Recognition of an IS21 family transposase by a helical minibinder

A lysine on a strand of the target offers a binder three things at once: a positive charge, a long aliphatic stem and an accessible backbone. Around it lie loops and a stretch of hydrophobic helical surface. The target is an IS21 family transposase from Bacillota, possibly a single domain of it, and the binder has 81 residues.

Target sequence: MIDIHEALEQEGFTLSYTTVRNKVNEISRKAKEAYIKGSYQPGNVCEFDWGEVKVVINGKQRTLQLAVFTSAYGNYRMAYLFTKKKTECFQEAHALFFDHIGGVYQTMVYDNMKVAVKKFVGHQKEPTEALLKLSLYYMFKFRFCNVQSGNEKGHVERSVEYIRRKAFAFRDRFETIEEANQYLLDLCMKLNRKPLKQQSNKTPEQLLKIEKDHLLPILPNFPKQWIF

Starting binder: MKKEIIKKMIEKLKNADVDDIEGNKKFFKEILKEAIEVAPDLKEELEVIQKRFDKYDKNGNFDGEMFVLALLFFIKLLFKN

In silico complex, binder last:
């Protein structure tokens, strides 16, 4: 076990985090100049949003972290609650979502959250190790939203605000965080079965069925500890 | 033998023109075929890599970023096994 890790380091394999980061930065620099507005294809883009929600757990008010995934094509949404805004929770949220839908979107979109963006280098954004590990494991590409850009679709749908209103304005008291997560799951599934006027009265669930032919396959026999 | 394939992929990763889409597709297909021949114990995992490539290609989304990500995953898979 230790010999394998030491052999890697001793041989000077160019698979270091620095090598990966440098190559990704070269690609990101080129891709950023070609920002194009357009319709989203099925299975292509999923947006990630992260925010806080206040709920009552076992009689005590808690501030929990809310992770929300939204399909750009069909507005399929799933959300998860965590106690901390940490790397492990960021990565676990992706694992939960991709297992739930049985596939992986080809591109994930993040805002300038600290769990996804380590720092700015000039006008470029450097991804965190956590995001790079997810991207490598699942083979999804990633993009960062520019919150100041008028060309981005940031303001029409804030997924965290939407879920906060639909789920927790109606009910905000639970005995356990697990109960709150189950409630949130059930609510998301209910919302995913509602016809939407902007989608010709199709449901997000119906459109996800179209997307599934375009999603990247999950690795059922590959150990998930690879991510972490 | 896996070591030779890993070295080929590392060299390509260092020297590749990410805008040479057709050359990068050709390299990926060839190296995947070689990997299946020398690592039949990883056939299922290698077939998933093939399917992921096919999904990107079918959607017209194969580009330099996908190529780099796929090679890095591929190298990690072969190195750990």
């Amino acid at each position: 076990m230790i010999d394998i890790h030491e052999a890697l380091e001793q041989e000077g394999f160019t698979l270091s985090y620095t090598t990966v980061r440098n190559k990704v930065n070269e690609i990101s620099r080129k891709a950023k100049e070609a920002y194009i507005k357009g319709s989203y294809q099925p299975g292509n883009v999923c947006e990630f949003d992260w925010g806080e929600v206040k709920v009552v757990i076992n009689g005590k008010q808690r501030t929990l972290q809310l992770a929300v995934f939204t399909s750009a094509y069909g507005n399929y949404r799933m959300a998860y609650l965590f106690t901390k805004k940490k790397t492990e929770c960021f990565q676990e949220a992706h694992a939960l979502f991709f297992d739930h839908i049985g596939g992986v979107y080809q591109t994930m979109v993040y805002d300038n959250m600290k769990v996804a963006v380590k720092k700015f280098v000039g006008h470029q954004k450097e991804p965190t190790e956590a995001l790079l590990k997810l991207s490598l494991y699942y083979m999804f590409k990633f993009r960062f939203c520019n919150v100041q850009s008028g060309n981005e679709k940031g303001h029409v749908e804030r997924s965290v605000e939407y879920i906060r209103r639909k789920a927790f304005a109606f009910r905000d008291r639970f005995e356990t965080i697990e109960e709150a997560n189950q409630y949130l799951l059930d609510l998301c599934m209910k919302l995913n079965r509602k016809p939407l006027k902007q989608q010709s009265n199709k449901t997000p669930e119906q459109l996800l069925k179209i997307e599934k032919d375009h999603l990247l396959p999950i690795l059922p026999n590959f150990p998930k500890q690879w991510i972490f | 033998m896996k070591k030779e394939i890993i070295k080929k992929m590392i060299e390509k990763l260092k020297n590749a023109d990410v805008d040479d889409i057709e050359g990068n597709k050709k390299f990926f297909k060839e190296i995947l075929k070689e990997a299946i021949e020398v690592a039949p114990d990883l056939k299922e995992e290698l077939e998933v890599i093939q399917k992921r490539f096919d999904k990107y290609d079918k959607n017209g989304n194969f580009d330099g970023e996908m190529f780099v990500l796929a090679l890095l995953f591929f190298i990690k898979l072969l190195f750990k096994n």

The structures and outcomes described here are all computed, and none has been checked by experiment.

The lysine is target K141. The binder's third helix runs along the target loop around P217, a connecting loop passes K141, and the fourth helix covers target M139 and its hydrophobic neighbors. Each mutant is made from, and compared with, the best design so far, called the incumbent.

1. In simulations of the complex, the L13N, D63M mutant binds far less favorably than the incumbent. Binder L13, in the first helix, only grazes target K23, while D63, in the loop, forms a salt bridge with target K141. Methionine cannot supply that charge, and asparagine makes the helix more polar. Either could matter, but the mutant cannot be placed reliably on the target, so its contacts are unknown.

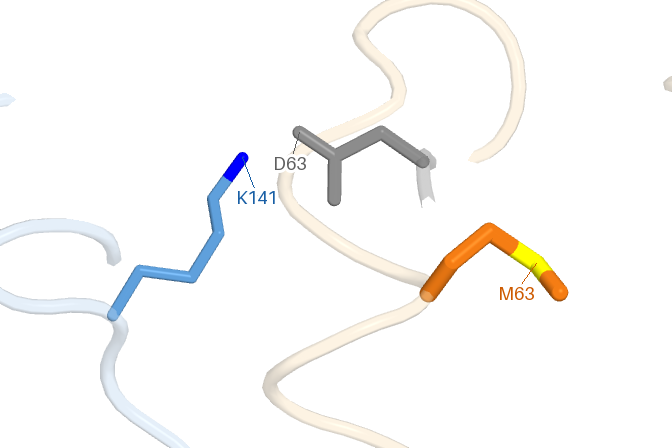
D63M beside target K141, with the mutant laid onto the earlier design's pose; the old side chain is gray, the new one orange and target residues blue. These views use one predicted model apiece and draw its polar contacts as dashes; only those that persist from model to model count as bonds in the text.

2. With K33D and N61D in the binder, predicted affinity falls. Position 33, in the second helix, makes no lasting target contact in either form. Loop residue N61 hydrogen-bonds to target N44 and Q106, whereas aspartate keeps only the backbone bond to K141. An amide both donates and accepts hydrogen bonds, and a carboxylate only accepts, which may explain the loss.

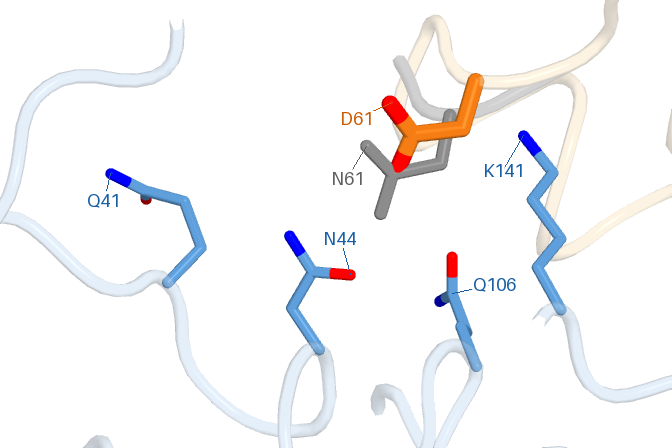
N61D with target N44, Q106 and K141.

3. For L69F with K76R, both in the fourth helix, computed binding is lower. Phenylalanine trades the leucine's contacts with target S135 and K141 for V24, L136 and F142. Arginine stays against target W226, bonds to its backbone and reaches I4. These plausible contacts do not explain the decline.

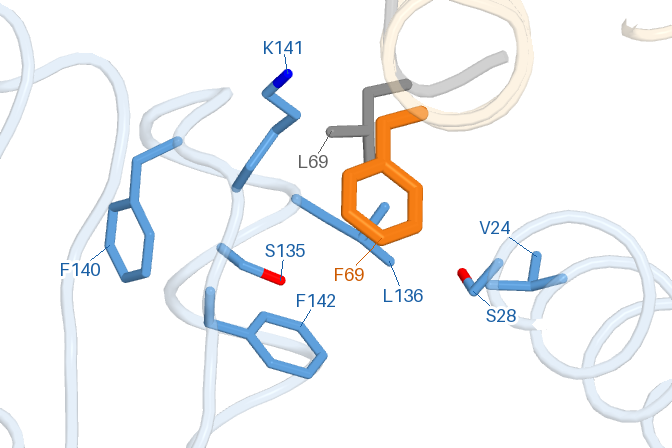
L69F among target V24, S135, L136, K141 and F142.

4. In the E65Q, L72A mutant, the modelled hold on the target is stronger. Both positions are in the fourth helix. Glutamine keeps the glutamate's contacts with target I27 and K141, and its amide adds a hydrogen bond to the F142 backbone. Alanine still touches target V20 but no longer reaches L136, and the first helix gains contact with target L8. The new bond or a roomier fit may help, though the two effects cannot be separated. This mutant becomes the incumbent.

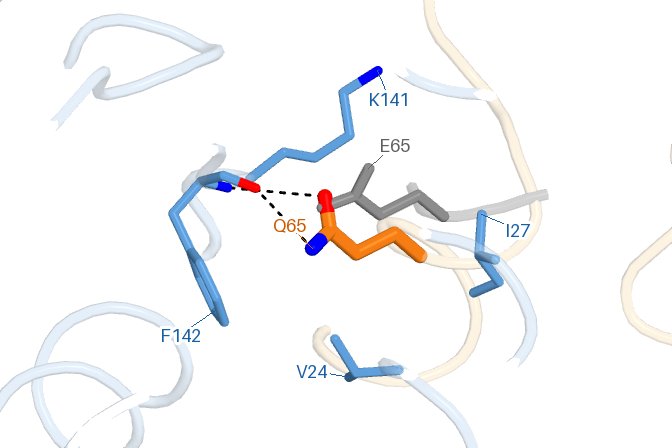
E65Q with target I27, K141 and F142.

5. E44Q with Y56D yields a binder predicted to grip far less firmly than the incumbent. In the third helix, E44 merely brushes target P220 and N221, and glutamine drifts out of contact. Y56 lies against target Q106, K141 and L216 while bonding to the backbones of Q106, M139 and K141. Aspartate is too short to span this site and only skims L216, making it the likelier cause.

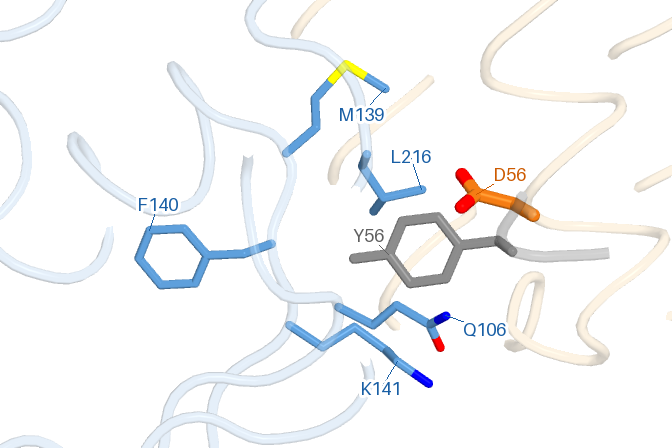
Y56D among target Q106, M139, K141 and L216.

6. The V48F, N61R mutant binds much less favorably in simulation. Phenylalanine keeps the third-helix valine's contacts with target P217 and L219 and adds I218, but binder K51 and R52 lose side-on contact with P217, perhaps through crowding. Arginine at 61 touches target N44 and retains the backbone bond to K141, yet it too forfeits the hydrogen bonds to N44 and Q106.

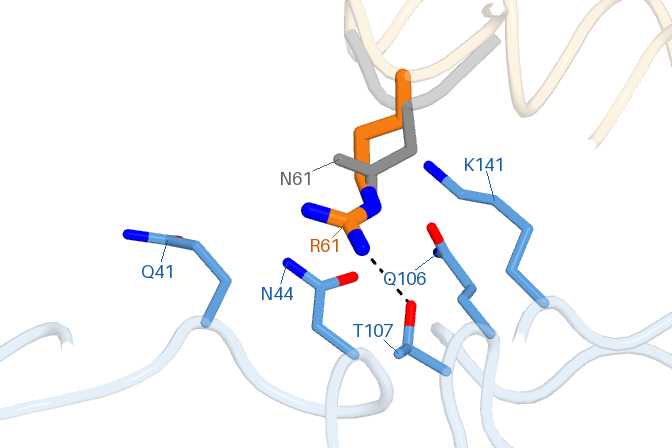
N61R with target N44, Q106 and K141.

7. When I6V and N61E enter the binder, expected affinity drops sharply. In the first helix, valine meets target F13 where isoleucine met L8. Glutamate gains a salt bridge with target K141 but loses the bonds to N44 and Q106, and binder N59 loses its bond to target H214. Charges of either sign at 61 now accompany a decline, suggesting that the neutral amide suits this site, although each comes with a second substitution.

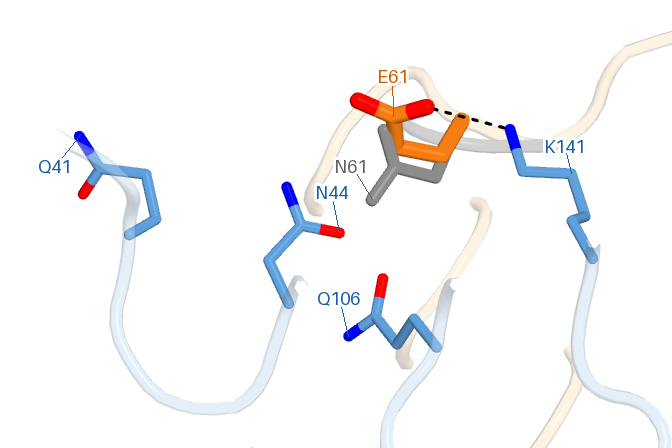
N61E with target N44, Q106 and K141.

8. For D19Y with R52W, predicted binding is lower. Tyrosine, in a binder loop, replaces a salt bridge to target K30 with simple contact. In the third helix, tryptophan preserves the arginine's contacts with target M139, L216 and P217, including the bond to the P217 backbone, and adds L219. It gives up Y138 and the bond to the Y137 backbone. The added aromatic surface apparently does not repay the lost polar interactions.

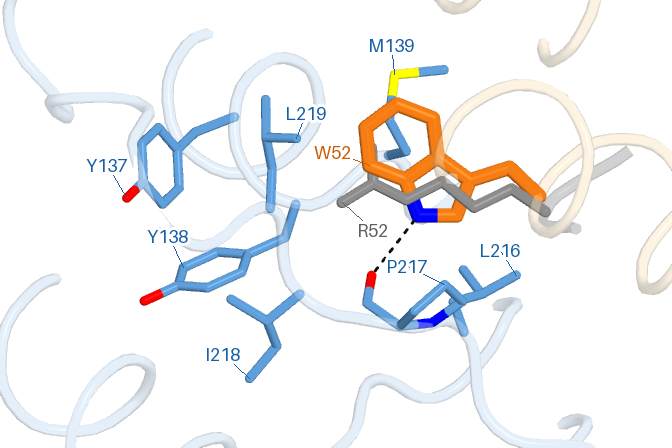
R52W among target Y137, Y138, M139, P217 and L219.

9. With V68I and K76I, both in the fourth helix, the binder's computed hold is stronger. Isoleucine at 68 rests against target K23, as valine does. At 76, the contact moves from target W226 to I227, while the first helix shifts from target L8 toward F13 and L15. Removing a charge from these nonpolar surroundings is a reasonable explanation, but position 68 may also contribute. Both substitutions are carried forward.

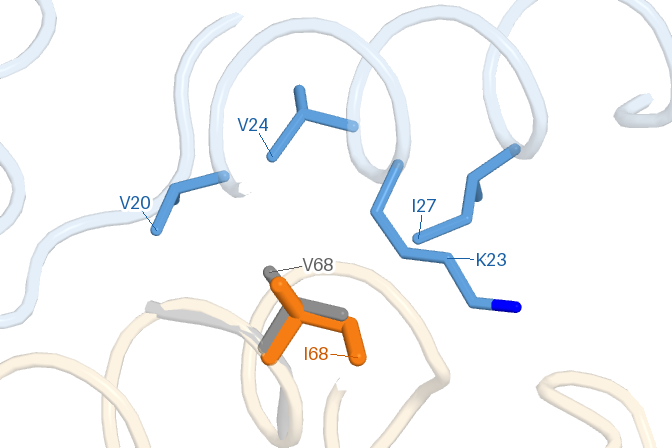
V68I beside target V20, K23, V24 and I27.

10. F53N with N59H yields a binder expected to grip less firmly. At the end of the third helix, N59 touches target Q106 and hydrogen-bonds to H214. Histidine spreads to Q41 and N44 and bonds to the P42 backbone, but loses the H214 bond. Binder F53 has no lasting target contact and asparagine scarcely reaches M139, so any cost there may lie in the binder's own fold.

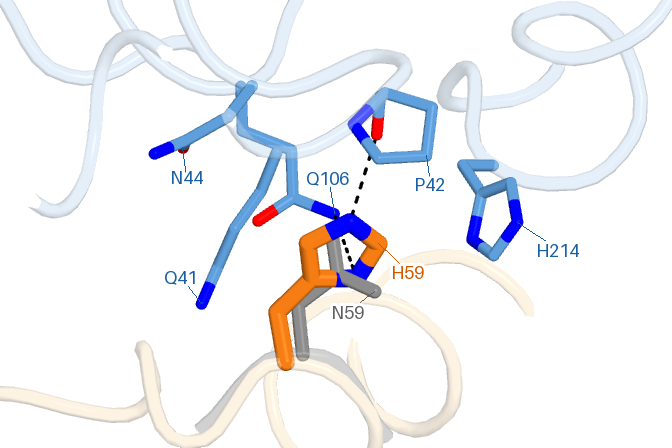
N59H with target Q41, P42, N44, Q106 and H214.

11. In the modelled complex, the L13F, F79E mutant binds more favorably than the incumbent. Binder L13 now touches target L15, and phenylalanine extends that contact to T19, V20 and K23. In the fourth helix, F79 lies against target A7, L8, E11 and F13, whereas glutamate makes only glancing contacts nearby. The new ring at 13 may more than replace the one removed, though neither change is tested alone. This mutant becomes the incumbent.

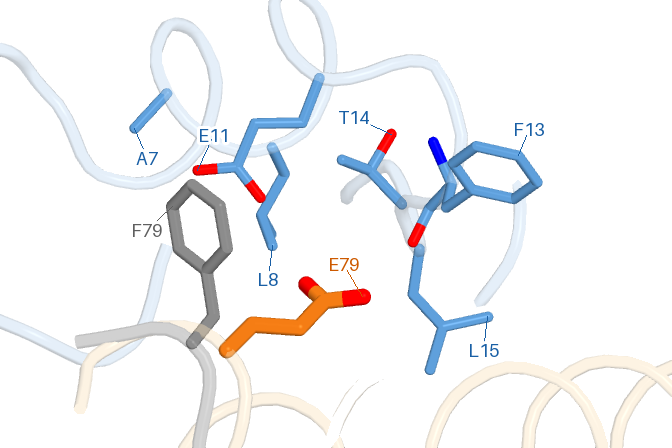
F79E near target A7, L8, E11, F13 and L15.

12. Putting I68V and L77F into the fourth helix lowers predicted affinity steeply. Valine keeps the isoleucine's contacts with target K23 and I27, and phenylalanine meets target F222 as leucine does. Binder F73, however, loses contact with target M139. The bulkier residue at 77 may disturb the seating of the helix, but the contacts hardly account for so large an effect.

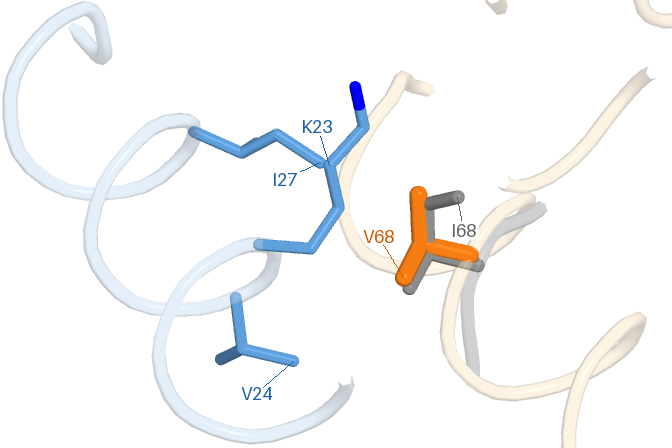
I68V beside target K23, V24 and I27.

13. For K55R with Q65R, computed binding is about steady. In the third helix, arginine keeps the lysine's bonds to target Q106 and the D213 backbone and adds bonds to the K212 and L215 backbones. Arginine at 65 touches target I27 and K141 but loses the bond to F142. The changes may offset each other, or both may matter little. The incumbent stays.

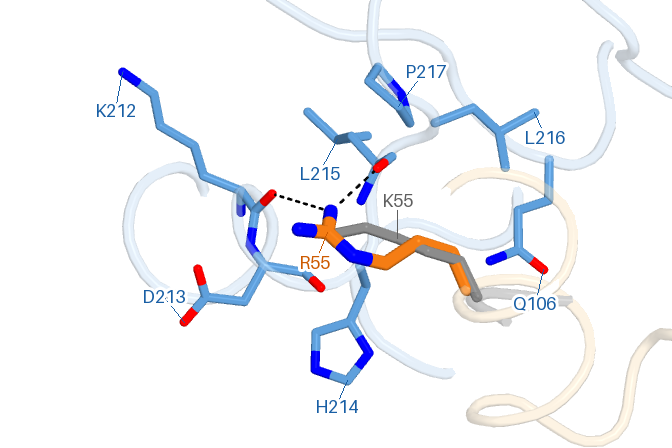
K55R with target Q106, K212, D213, H214 and L215.

14. In the F73K, I76W mutant, the predicted hold is much weaker. F73, in the fourth helix, nestles among target L136, Y137, M139, L219, F222 and I227. Lysine bonds to the L136 and Y137 backbones, but brings a charge into a hydrophobic hollow, probably at a high cost in lost hydration. Tryptophan at 76 leaves target F228, the isoleucine's current partner, for a broad patch including L8, F13, L15 and V20. Binder K7 and I10 lose target F13, possibly displaced by the ring.

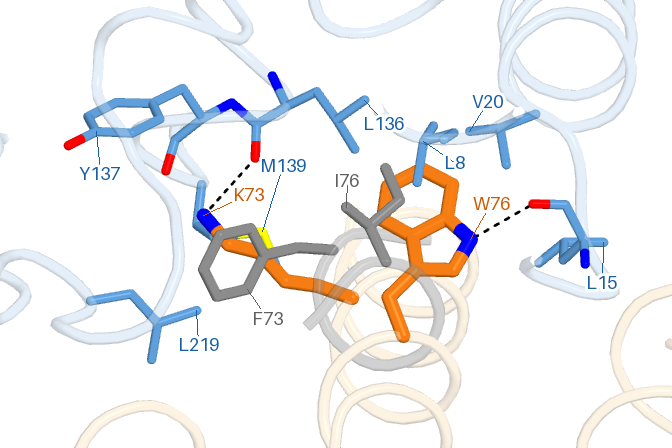
F73K and I76W among target L8, L15, V20, L136, Y137, M139 and L219.

15. N59Q with A70M yields a binder modelled to grip far less firmly. Glutamine retains the bond to target H214 but, like histidine, reaches toward Q41 and P42, here leaving Q106. Methionine meets target M139, as the fourth-helix alanine does, while binder R52 loses target Y138 and F73 loses L136. Extra bulk at 70 may pry these neighbors away, although the longer amide could share the cost.

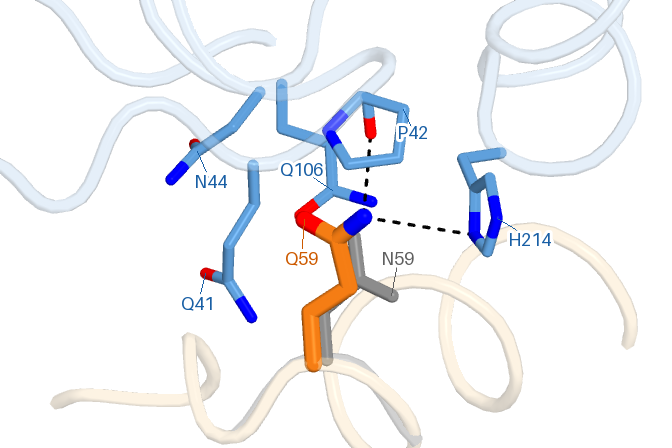
N59Q with target Q41, P42, Q106 and H214.

The best design is mutant 11, which carries L13F, E65Q, V68I, L72A, K76I and F79E. It has a confidently modelled interface and is predicted to bind far better than the starting design.

Final binder: MKKEIIKKMIEKFKNADVDDIEGNKKFFKEILKEAIEVAPDLKEELEVIQKRFDKYDKNGNFDGQMFILALAFFIILLEKN

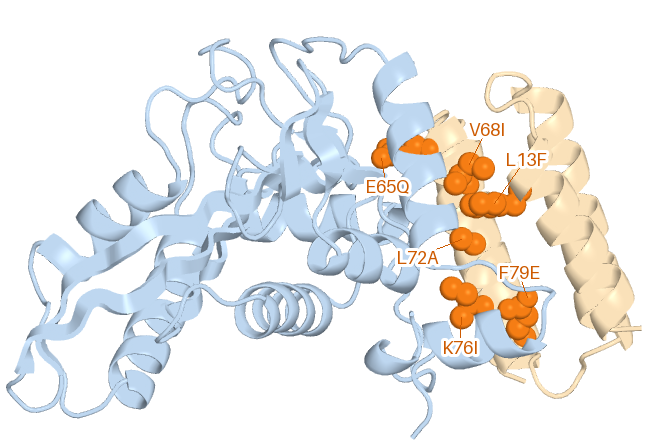
The final complex, with the target pale blue, the binder pale orange and side chains that differ from the start shown as orange spheres.

Because substitutions come in pairs, preferences at single positions remain inferences. Around target N44, Q106 and K141, the predictions favor precise polar recognition: tyrosine at binder 56, asparagines at 59 and 61, and aspartate at 63. Arginine at 52 secures the target backbone at Y137 and P217, while lysine or arginine serves at 55. Glutamine suits 65, with arginine apparently tolerated.

On the hydrophobic surface, the predictions favor binder F73 in the hollow by target M139, supported by moderately sized aliphatic residues at 48, 68, 69, 76 and 77 and alanines at 70 and 72. Phenylalanine at binder 13 covers target L15 and V20, in company with glutamate at 79. They disfavor charge at 61 or 73, a short acid at 56, and added bulk at 48, 59, 69, 70 or 77. A larger side chain often touches more of this target without improving predicted binding, particularly when existing contacts are lost.